# Tuning a minibinder against a DinB family protein from Paenibacillus

The surface covered on this Paenibacillus DinB family protein combined a stretch of helix with neighbouring loops, mixing aromatic, aliphatic and charged side chains. An 88-residue minibinder lay across it, using its third and fourth helices.

Target sequence: MTQNQIDTLLLDYAALRDQLQQAIAGLSEDQLKWQAAPGVWSATEVLSHLADHHIVVGFRIRDILAGSTAQLPVFNQDEWVSSSRANEGRAQDILAFYGAYLTYNLLLLKRLSPSEWERTGVNFKGETVSVRDVIWGFIKHVHVHIGQIERIASAYVVV

Starting binder: MSFTREELARMSADEFIEVLERIVDENAGSGRVAETEAALYELLRQWQKAARQAAYDGGNEEAADNIPGSVDVALALRRLIERLKRES

The predicted pose of the binder on its target:
């Protein structure tokens, strides 16, 4: 990676907390907890899932940098949301954690040399992935779910 | 009716709504409203799980595109169930 590519990736990663805050801006507690149908995630549950995934990504990048050859287990995303009773939480508490964890990860990521960004591990599917691949995929995944939150918010106004 | 995870992951939101519509049409007037409703919500749950897994895995574009639209599918299903109940 060039330094310019690293700087761009870091800026995109660093922006995620504020983008999530913006996606839920002005939503009432009723809007945040609204479930369109039985078993369908609310905006709060989507946000909780994003925090769960952040924990997994933070573990993975540290494990790669530490030289682990261990394959990560399957991330049971639906079961984490349900078993934690995610919809009983507050969106602002979830975002507070998300922002703090993002800061902690960013301190690490800013120290990495270009070669450390290219260091690899094995994902749960047995595929070789670099630190760069993990962070880039994480950013894209968050953007997908921001779209989901925005659609949920829009659909509540119609209902 | 059952689908594999791979089959569900390949269905767009619109294609999946068509599947739900066919199931409602096939069971209209049958008197099995509660059974049909439970099966439809279970199928929605399976479709959403397949979409979420494929989006996480870096699966096909269709699965990732389904995540923002999943609430629209849920609302369409609620309207179909209301129709099923009226017609029973």
């Amino acid at each position: 990676m060039t330094q310019n590519q690293i700087d761009t990736l870091l800026l995109d990663y660093a922006a995620l907390r504020d983008q999530l805050q913006q996606a839920i801006a002005g939503l009432s507690e009723d809007q945040l907890k609204w479930q369109a149908a039985p078993g369908v995630w609310s905006a709060t549950e989507v946000l909780s899932h994003l925090a769960d995934h952040h924990i997994v990504v933070g573990f993975r990048i540290r494990d790669i940098l530490a030289g682990s050859t261990a394959q990560l287990p399957v991330f049971n995303q639906d079961e984490w949301v349900s078993s934690s009773r995610a919809n009983e939480g507050r969106a602002q508490d979830i975002l507070a954690f998300y922002g703090a964890y993002l800061t902690y990860n960013l301190l690490l990521l800013k120290r990495l040399s270009p070669s450390e960004w290219e260091r690899t591990g094995v994902n749960f599917k047995g595929e070789t992935v670099s630190v760069r691949d993990v962070i880039w995929g994480f950013i894209k995944h968050v953007h997908v779910h921001i779209g989901q939150i925005e659609r949920i918010a829009s659909a509540y106004v119609v209902v | 009716m059952s689908f594999t995870r791979e089959e569900l992951a390949r269905m767009s939101a619109d294609e999946f709504i068509e599947v739900l519509e066919r199931i409602v049409d096939e069971n209209a007037g049958s008197g099995r409203v509660a059974e049909t409703e439970a099966a439809l919500y279970e199928l929605l749950r399976q479709w959403q799980k397949a979409a979420r897994q494929a989006a996480y895995d870096g699966g096909n574009e269709e699965a990732a595109d389904n995540i923002p639209g999943s609430v629209d599918v849920a609302l369409a299903l609620r309207r179909l169930i209301e129709r099923l109940k009226r017609e029973s």

All structures and effects on binding here came from prediction, so they are presumably reasonable guesses, but none was measured. Each candidate was built on and compared with the template, meaning the best design up to that point.

## 1. Ala74Leu

Ala74Leu gave a much poorer predicted binder. In helix 4, the alanine had rested against Val40 in a target loop, whereas with leucine the complex could not be modelled reliably. The likely reading was that this spot had little room for a longer, branched side chain.

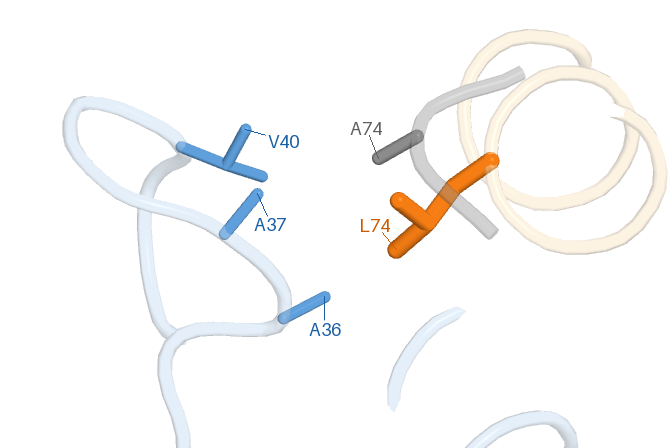
Ala74Leu near target Ala36, Ala37 and Val40, with the old side chain gray, the new one orange and target residues blue. In every panel, a dashed line is a polar contact in that particular model; the text follows the consensus of the predictions, so the two can differ.

## 2. Gln48Asn and Ala55Ser

With Gln48Asn and Ala55Ser, both in helix 3, the ranking was essentially unchanged. The glutamine had only grazed target Gly39 and Val40, and the shorter asparagine still brushed Val40. Serine gave up the alanine's faint contact with target His141. Neither original residue seemed to contribute much, and the template stayed.

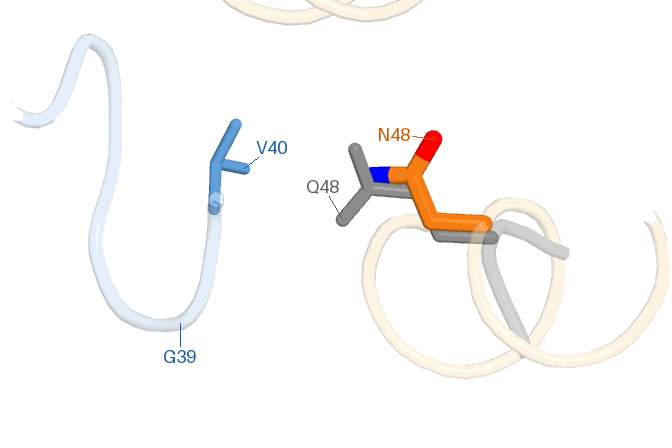
Gln48Asn beside target Gly39 and Val40.

## 3. Gln48Trp

Gln48Trp ranked far lower. Tryptophan made more local contact than glutamine, hydrogen bonding to the backbone of target Gly39 and leaning on target Trp41 and Gln148. However, binder Pro68 lost target Gly147, and binder Val71 lost target Trp34 and Ala155. The bulky ring may have gained its contacts at the expense of how helix 4 sat.

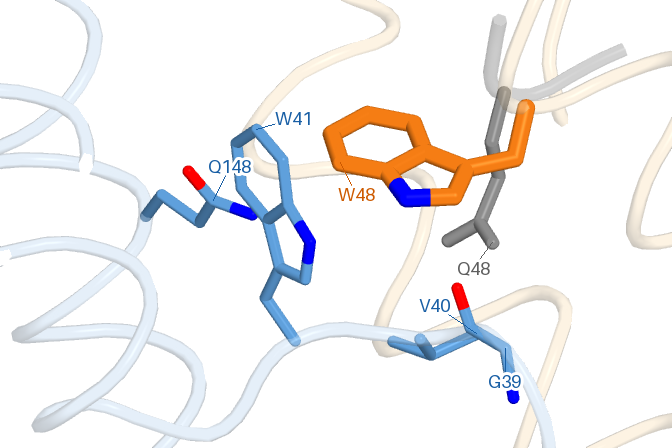
Gln48Trp among target Gly39, Val40, Trp41 and Gln148.

## 4. Gln48Glu

Gln48Glu came out about level with the template and was not kept. Glutamate settled more closely against target Val40, and binder Lys49 picked up contact with target Asp78. At glutamine's size, a negative charge appeared to be tolerated without offering an advantage.

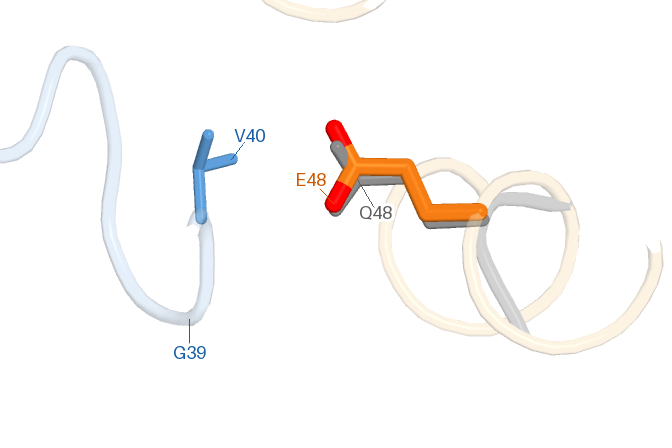
Gln48Glu next to target Gly39 and Val40.

## 5. Val71Phe and Asp72Glu

Combining Val71Phe and Asp72Glu in helix 4 made a far poorer predicted binder. Phenylalanine kept the valine's target partners, Trp34, Arg151, Ile152 and Ala155, and added Ala36. Glutamate preserved the salt bridge to target Arg151.

Yet the binder shifted as a whole. Despite new contacts elsewhere, its Lys49 lost the salt bridge to target Glu79, its Arg52 left target Trp41, and its Tyr56 left target His53. An oversized ring in a valine-sized pocket was a plausible cause, though the two replacements could not be separated.

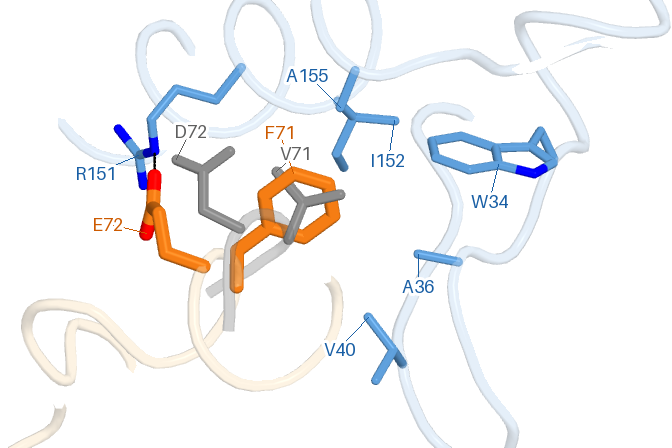
Val71Phe and Asp72Glu with target Trp34, Ala36, Val40, Arg151, Ile152 and Ala155.

## 6. Ser70Asn

The candidate carrying Ser70Asn ranked much lower. This helix 4 serine had just reached target Gln148, while asparagine found no stable partner. Binder Tyr56 also came away from target His53 and Phe75, and binder Val71 from target Arg151. Losing so faint a contact hardly explained the drop; perhaps the larger side chain, which also suits helices poorly, disturbed the binder's seating.

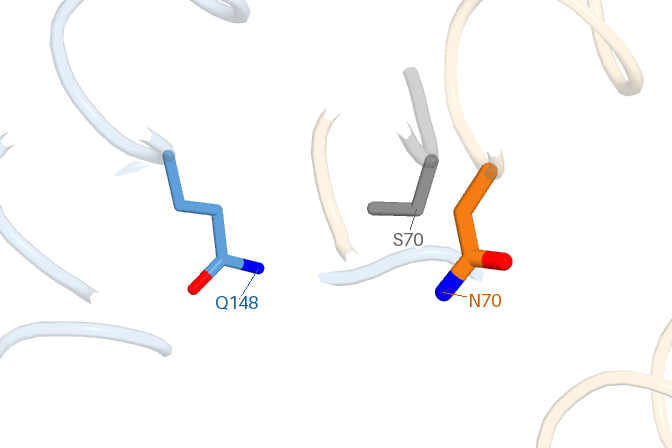
Ser70Asn near target Gln148.

## 7. Tyr56Arg and Ser70Asn

Tyr56Arg together with Ser70Asn was a much poorer predicted binder than the template. In helix 3, the tyrosine had nestled among target His53, Phe75 and Phe124, a natural setting for an aromatic ring. Arginine merely skimmed target Gln77 and Lys125, and the asparagine skimmed target Val40. The binder moved, and its Arg52, Asp57 and Ile67 lost contact with target Trp41, Lys125 and Val144, respectively. Since Ser70Asn had done badly alone, the arginine's share of the damage was unknown.

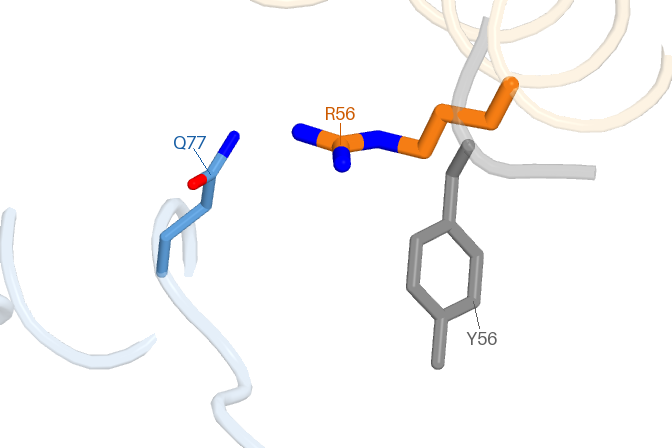
Tyr56Arg near target Gln77, with the old binder superimposed on the new pose.

## 8. Arg52Leu and Ala55Ser

Arg52Leu with Ala55Ser left the ranking about where it was, so neither was adopted. Leucine, in helix 3, could not form the arginine's salt bridge to target Asp78, but it stayed against target Trp41, and its backbone hydrogen bonded to target Gln77. Serine, like alanine, lightly met target His141. Helix 3 gained contacts through Gln48 and Tyr56 while helix 4 lost some through Pro68 and Val71. The salt bridge thus looked dispensable in this setting.

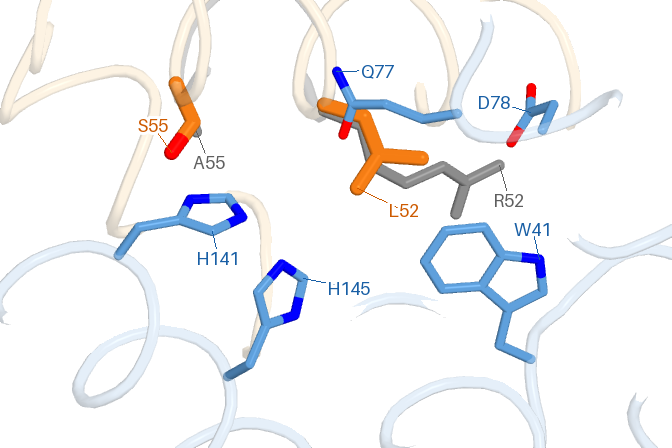
Arg52Leu and Ala55Ser with target Trp41, Gln77, Asp78, His141 and His145.

## 9. Gly59Glu

Gly59Glu ranked higher and became the template. Neither residue at this binder loop position had a lasting target contact, and binder Asp57, Pro68 and Val71 actually lost their contacts with target Lys125, Gly147 and Trp34, respectively. The contacts did not explain the gain. Replacing a flexible glycine might have steadied the loop between the two binding helices.

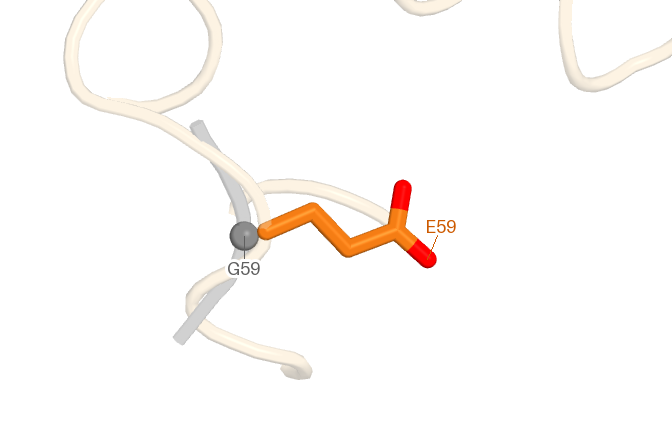
Gly59Glu, with no target residue close enough to be drawn.

## 10. Arg52Met

Arg52Met produced a poorer predicted binder. Methionine kept target Trp41 and reached target His145, but gave up the salt bridge to target Asp78. Although binder Asp57 and Pro68 gained contacts, binder Gln48 lost target Val40, Lys49 lost its bridge to target Glu79, and Tyr56 lost target Phe75. Uncharged leucine had been tolerated in an earlier pair, so this wider loosening of helix 3 seemed a better explanation than charge alone.

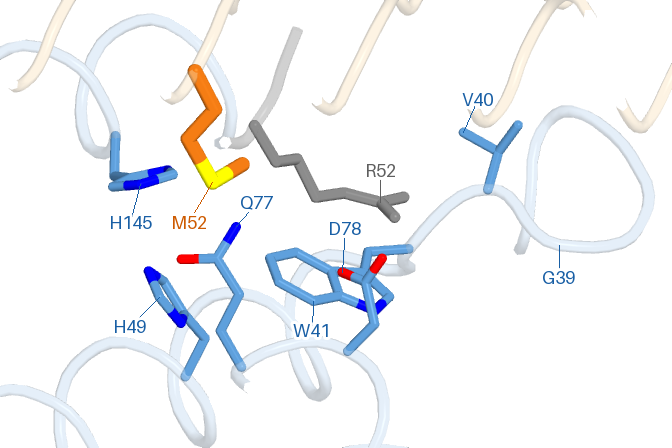
Arg52Met surrounded by target Gly39, Val40, Trp41, His49, Gln77, Asp78 and His145.

## 11. Leu44Tyr and Asp72Glu

The pairing of Leu44Tyr and Asp72Glu ranked far lower. In helix 3, leucine had lightly touched target Ala37 and Val40, and tyrosine pressed more firmly on Val40. Meanwhile, binder Gln48 lost that same valine and binder Ala74 lost target Ala36. The longer glutamate no longer formed a salt bridge with target Arg151. Crowding at the target loop, the missing bridge, or both could have been responsible.

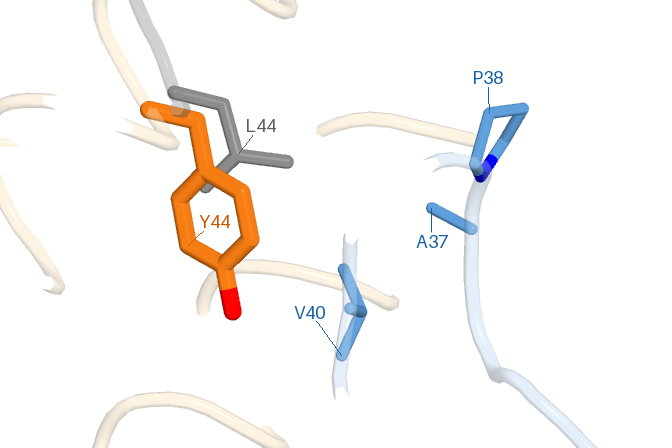
Leu44Tyr by target Ala37, Pro38 and Val40.

## 12. Ala64Gly

Ala64Gly ranked lower. Both residues made only marginal contact from helix 4 to target Val144. Binder Gln48 lost target Val40, but binder Pro68 and Val71 regained contacts, so the interface offered no clear explanation. Glycine's greater backbone freedom may have destabilized the helix.

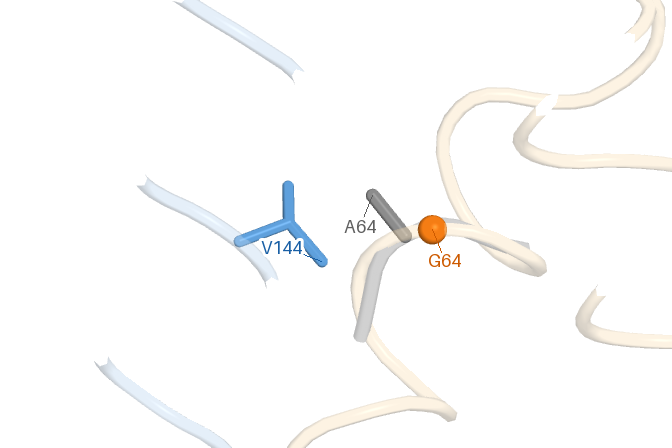
Ala64Gly beside target Val144.

## 13. Gln48Ala and Ile67Val

Gln48Ala plus Ile67Val yielded a better predicted binder, and both entered the template. Alanine retreated from target Val40 to a light touch on it and Gly39. Valine, in helix 4, retained the isoleucine's contacts with target Val144 and Gln148. Binder Tyr41, Leu44 and Arg45 now met target Ala37, Val40 and Gly39, respectively. Trimming the side chains may have let helix 3 settle closer to that loop, but neither replacement could be credited alone.

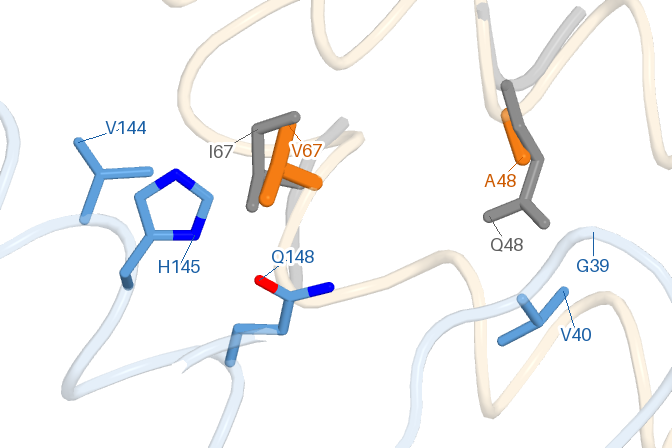
Ile67Val and Gln48Ala with target Gly39, Val40, Val144, His145 and Gln148.

## 14. Lys49His and Arg52His

Introducing Lys49His and Arg52His gave a poorer predicted binder. In the template, the helix 3 lysine formed salt bridges to target Asp78 and Glu79, while the arginine bridged to Asp78 and hydrogen bonded to the backbone of target Gly39. Both histidines hydrogen bonded to Asp78, and binder His52 stayed against target Trp41, but the salt bridges and the Gly39 bond disappeared. Shorter and mostly neutral, two histidines probably matched this acidic patch less well.

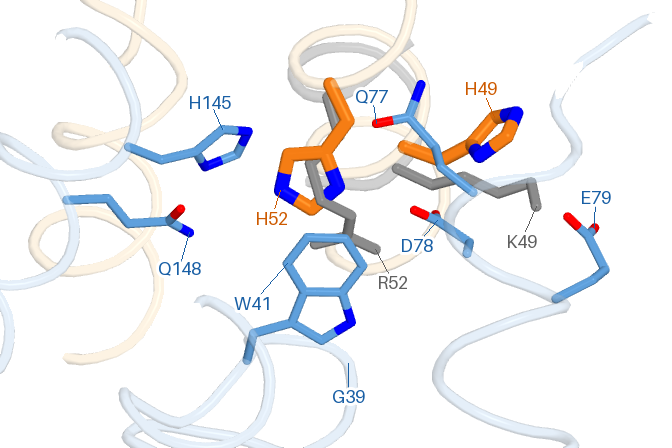
Arg52His and Lys49His with target Gly39, Trp41, Gln77, Asp78, Glu79, His145 and Gln148.

## 15. Arg45Ala and Pro68Glu

With Arg45Ala and Pro68Glu the design ranked higher, and both were kept. In helix 3, the arginine had lain against target Gly39, whereas alanine only brushed it and target Pro38. In helix 4, the proline had contacted target Gly147, Gln148 and Arg151; glutamate instead lay along target Val144 and Gly147, without a salt bridge. Binder Ala64 closed onto target Val144, and binder Lys49 traded its bridge to target Asp78 for simple contact. Removing proline might have relaxed the helix, although its effect was not isolated.

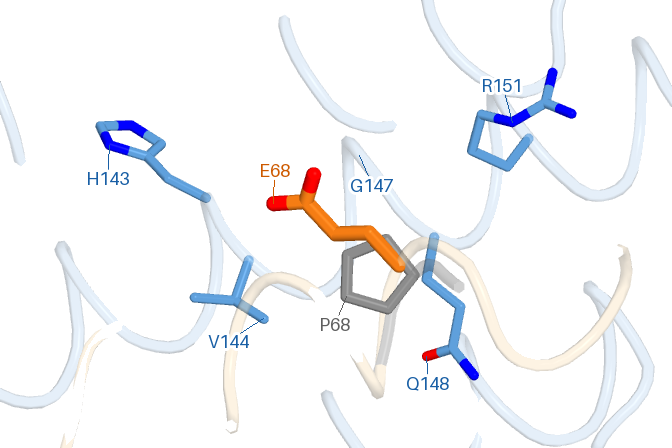
Pro68Glu near target His143, Val144, Gly147, Gln148 and Arg151.

## The resulting design and what the target favored

The best design overall carried Arg45Ala, Gln48Ala, Gly59Glu, Ile67Val and Pro68Glu. It ranked far higher than the start, with a confidently predicted interface.

Final binder: MSFTREELARMSADEFIEVLERIVDENAGSGRVAETEAALYELLAQWAKAARQAAYDGENEEAADNVEGSVDVALALRRLIERLKRES

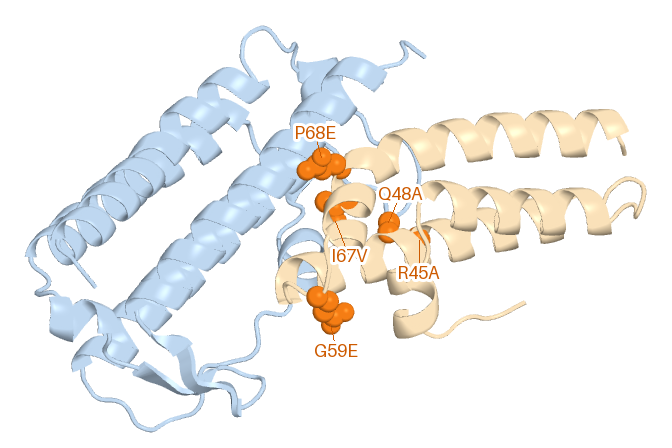
The whole final complex, with the target pale blue, the binder pale orange and side chains that differ from the start as orange spheres.

On binder helix 3, the predictions favored an aromatic Tyr56 among target His53, Phe75, Phe124 and His141, where it also hydrogen bonded to target Arg60. They favored positive Lys49 and Arg52 facing target Glu79 and Asp78, with Arg52 also covering target Trp41, though leucine was tolerated there. Binder Tyr41 and Leu44 lay along the target loop from Ala37 to Val40, with small alanines at binder positions 45 and 48.

On helix 4, they favored compact hydrophobic residues: Ala64 and Val67 at target Val144, Val71 and Leu75 at target Trp34 and Ala155, and Ala74 at target Ala36. Binder Glu68 lay along the target helix, and Asp72 paired with target Arg151. Away from the target, glutamate was preferred to glycine at binder position 59.

The clearest things to avoid were tryptophan at binder position 48, asparagine at 70 and leucine at 74, followed by methionine at 52 and glycine at 64. Aromatics at 44 or 71, arginine at 56, glutamate at 72 and histidines at 49 and 52 were suspect too, but appeared only in combinations. In these predictions, a snug fit of both helices seemed to matter more than extra contacts from a larger side chain.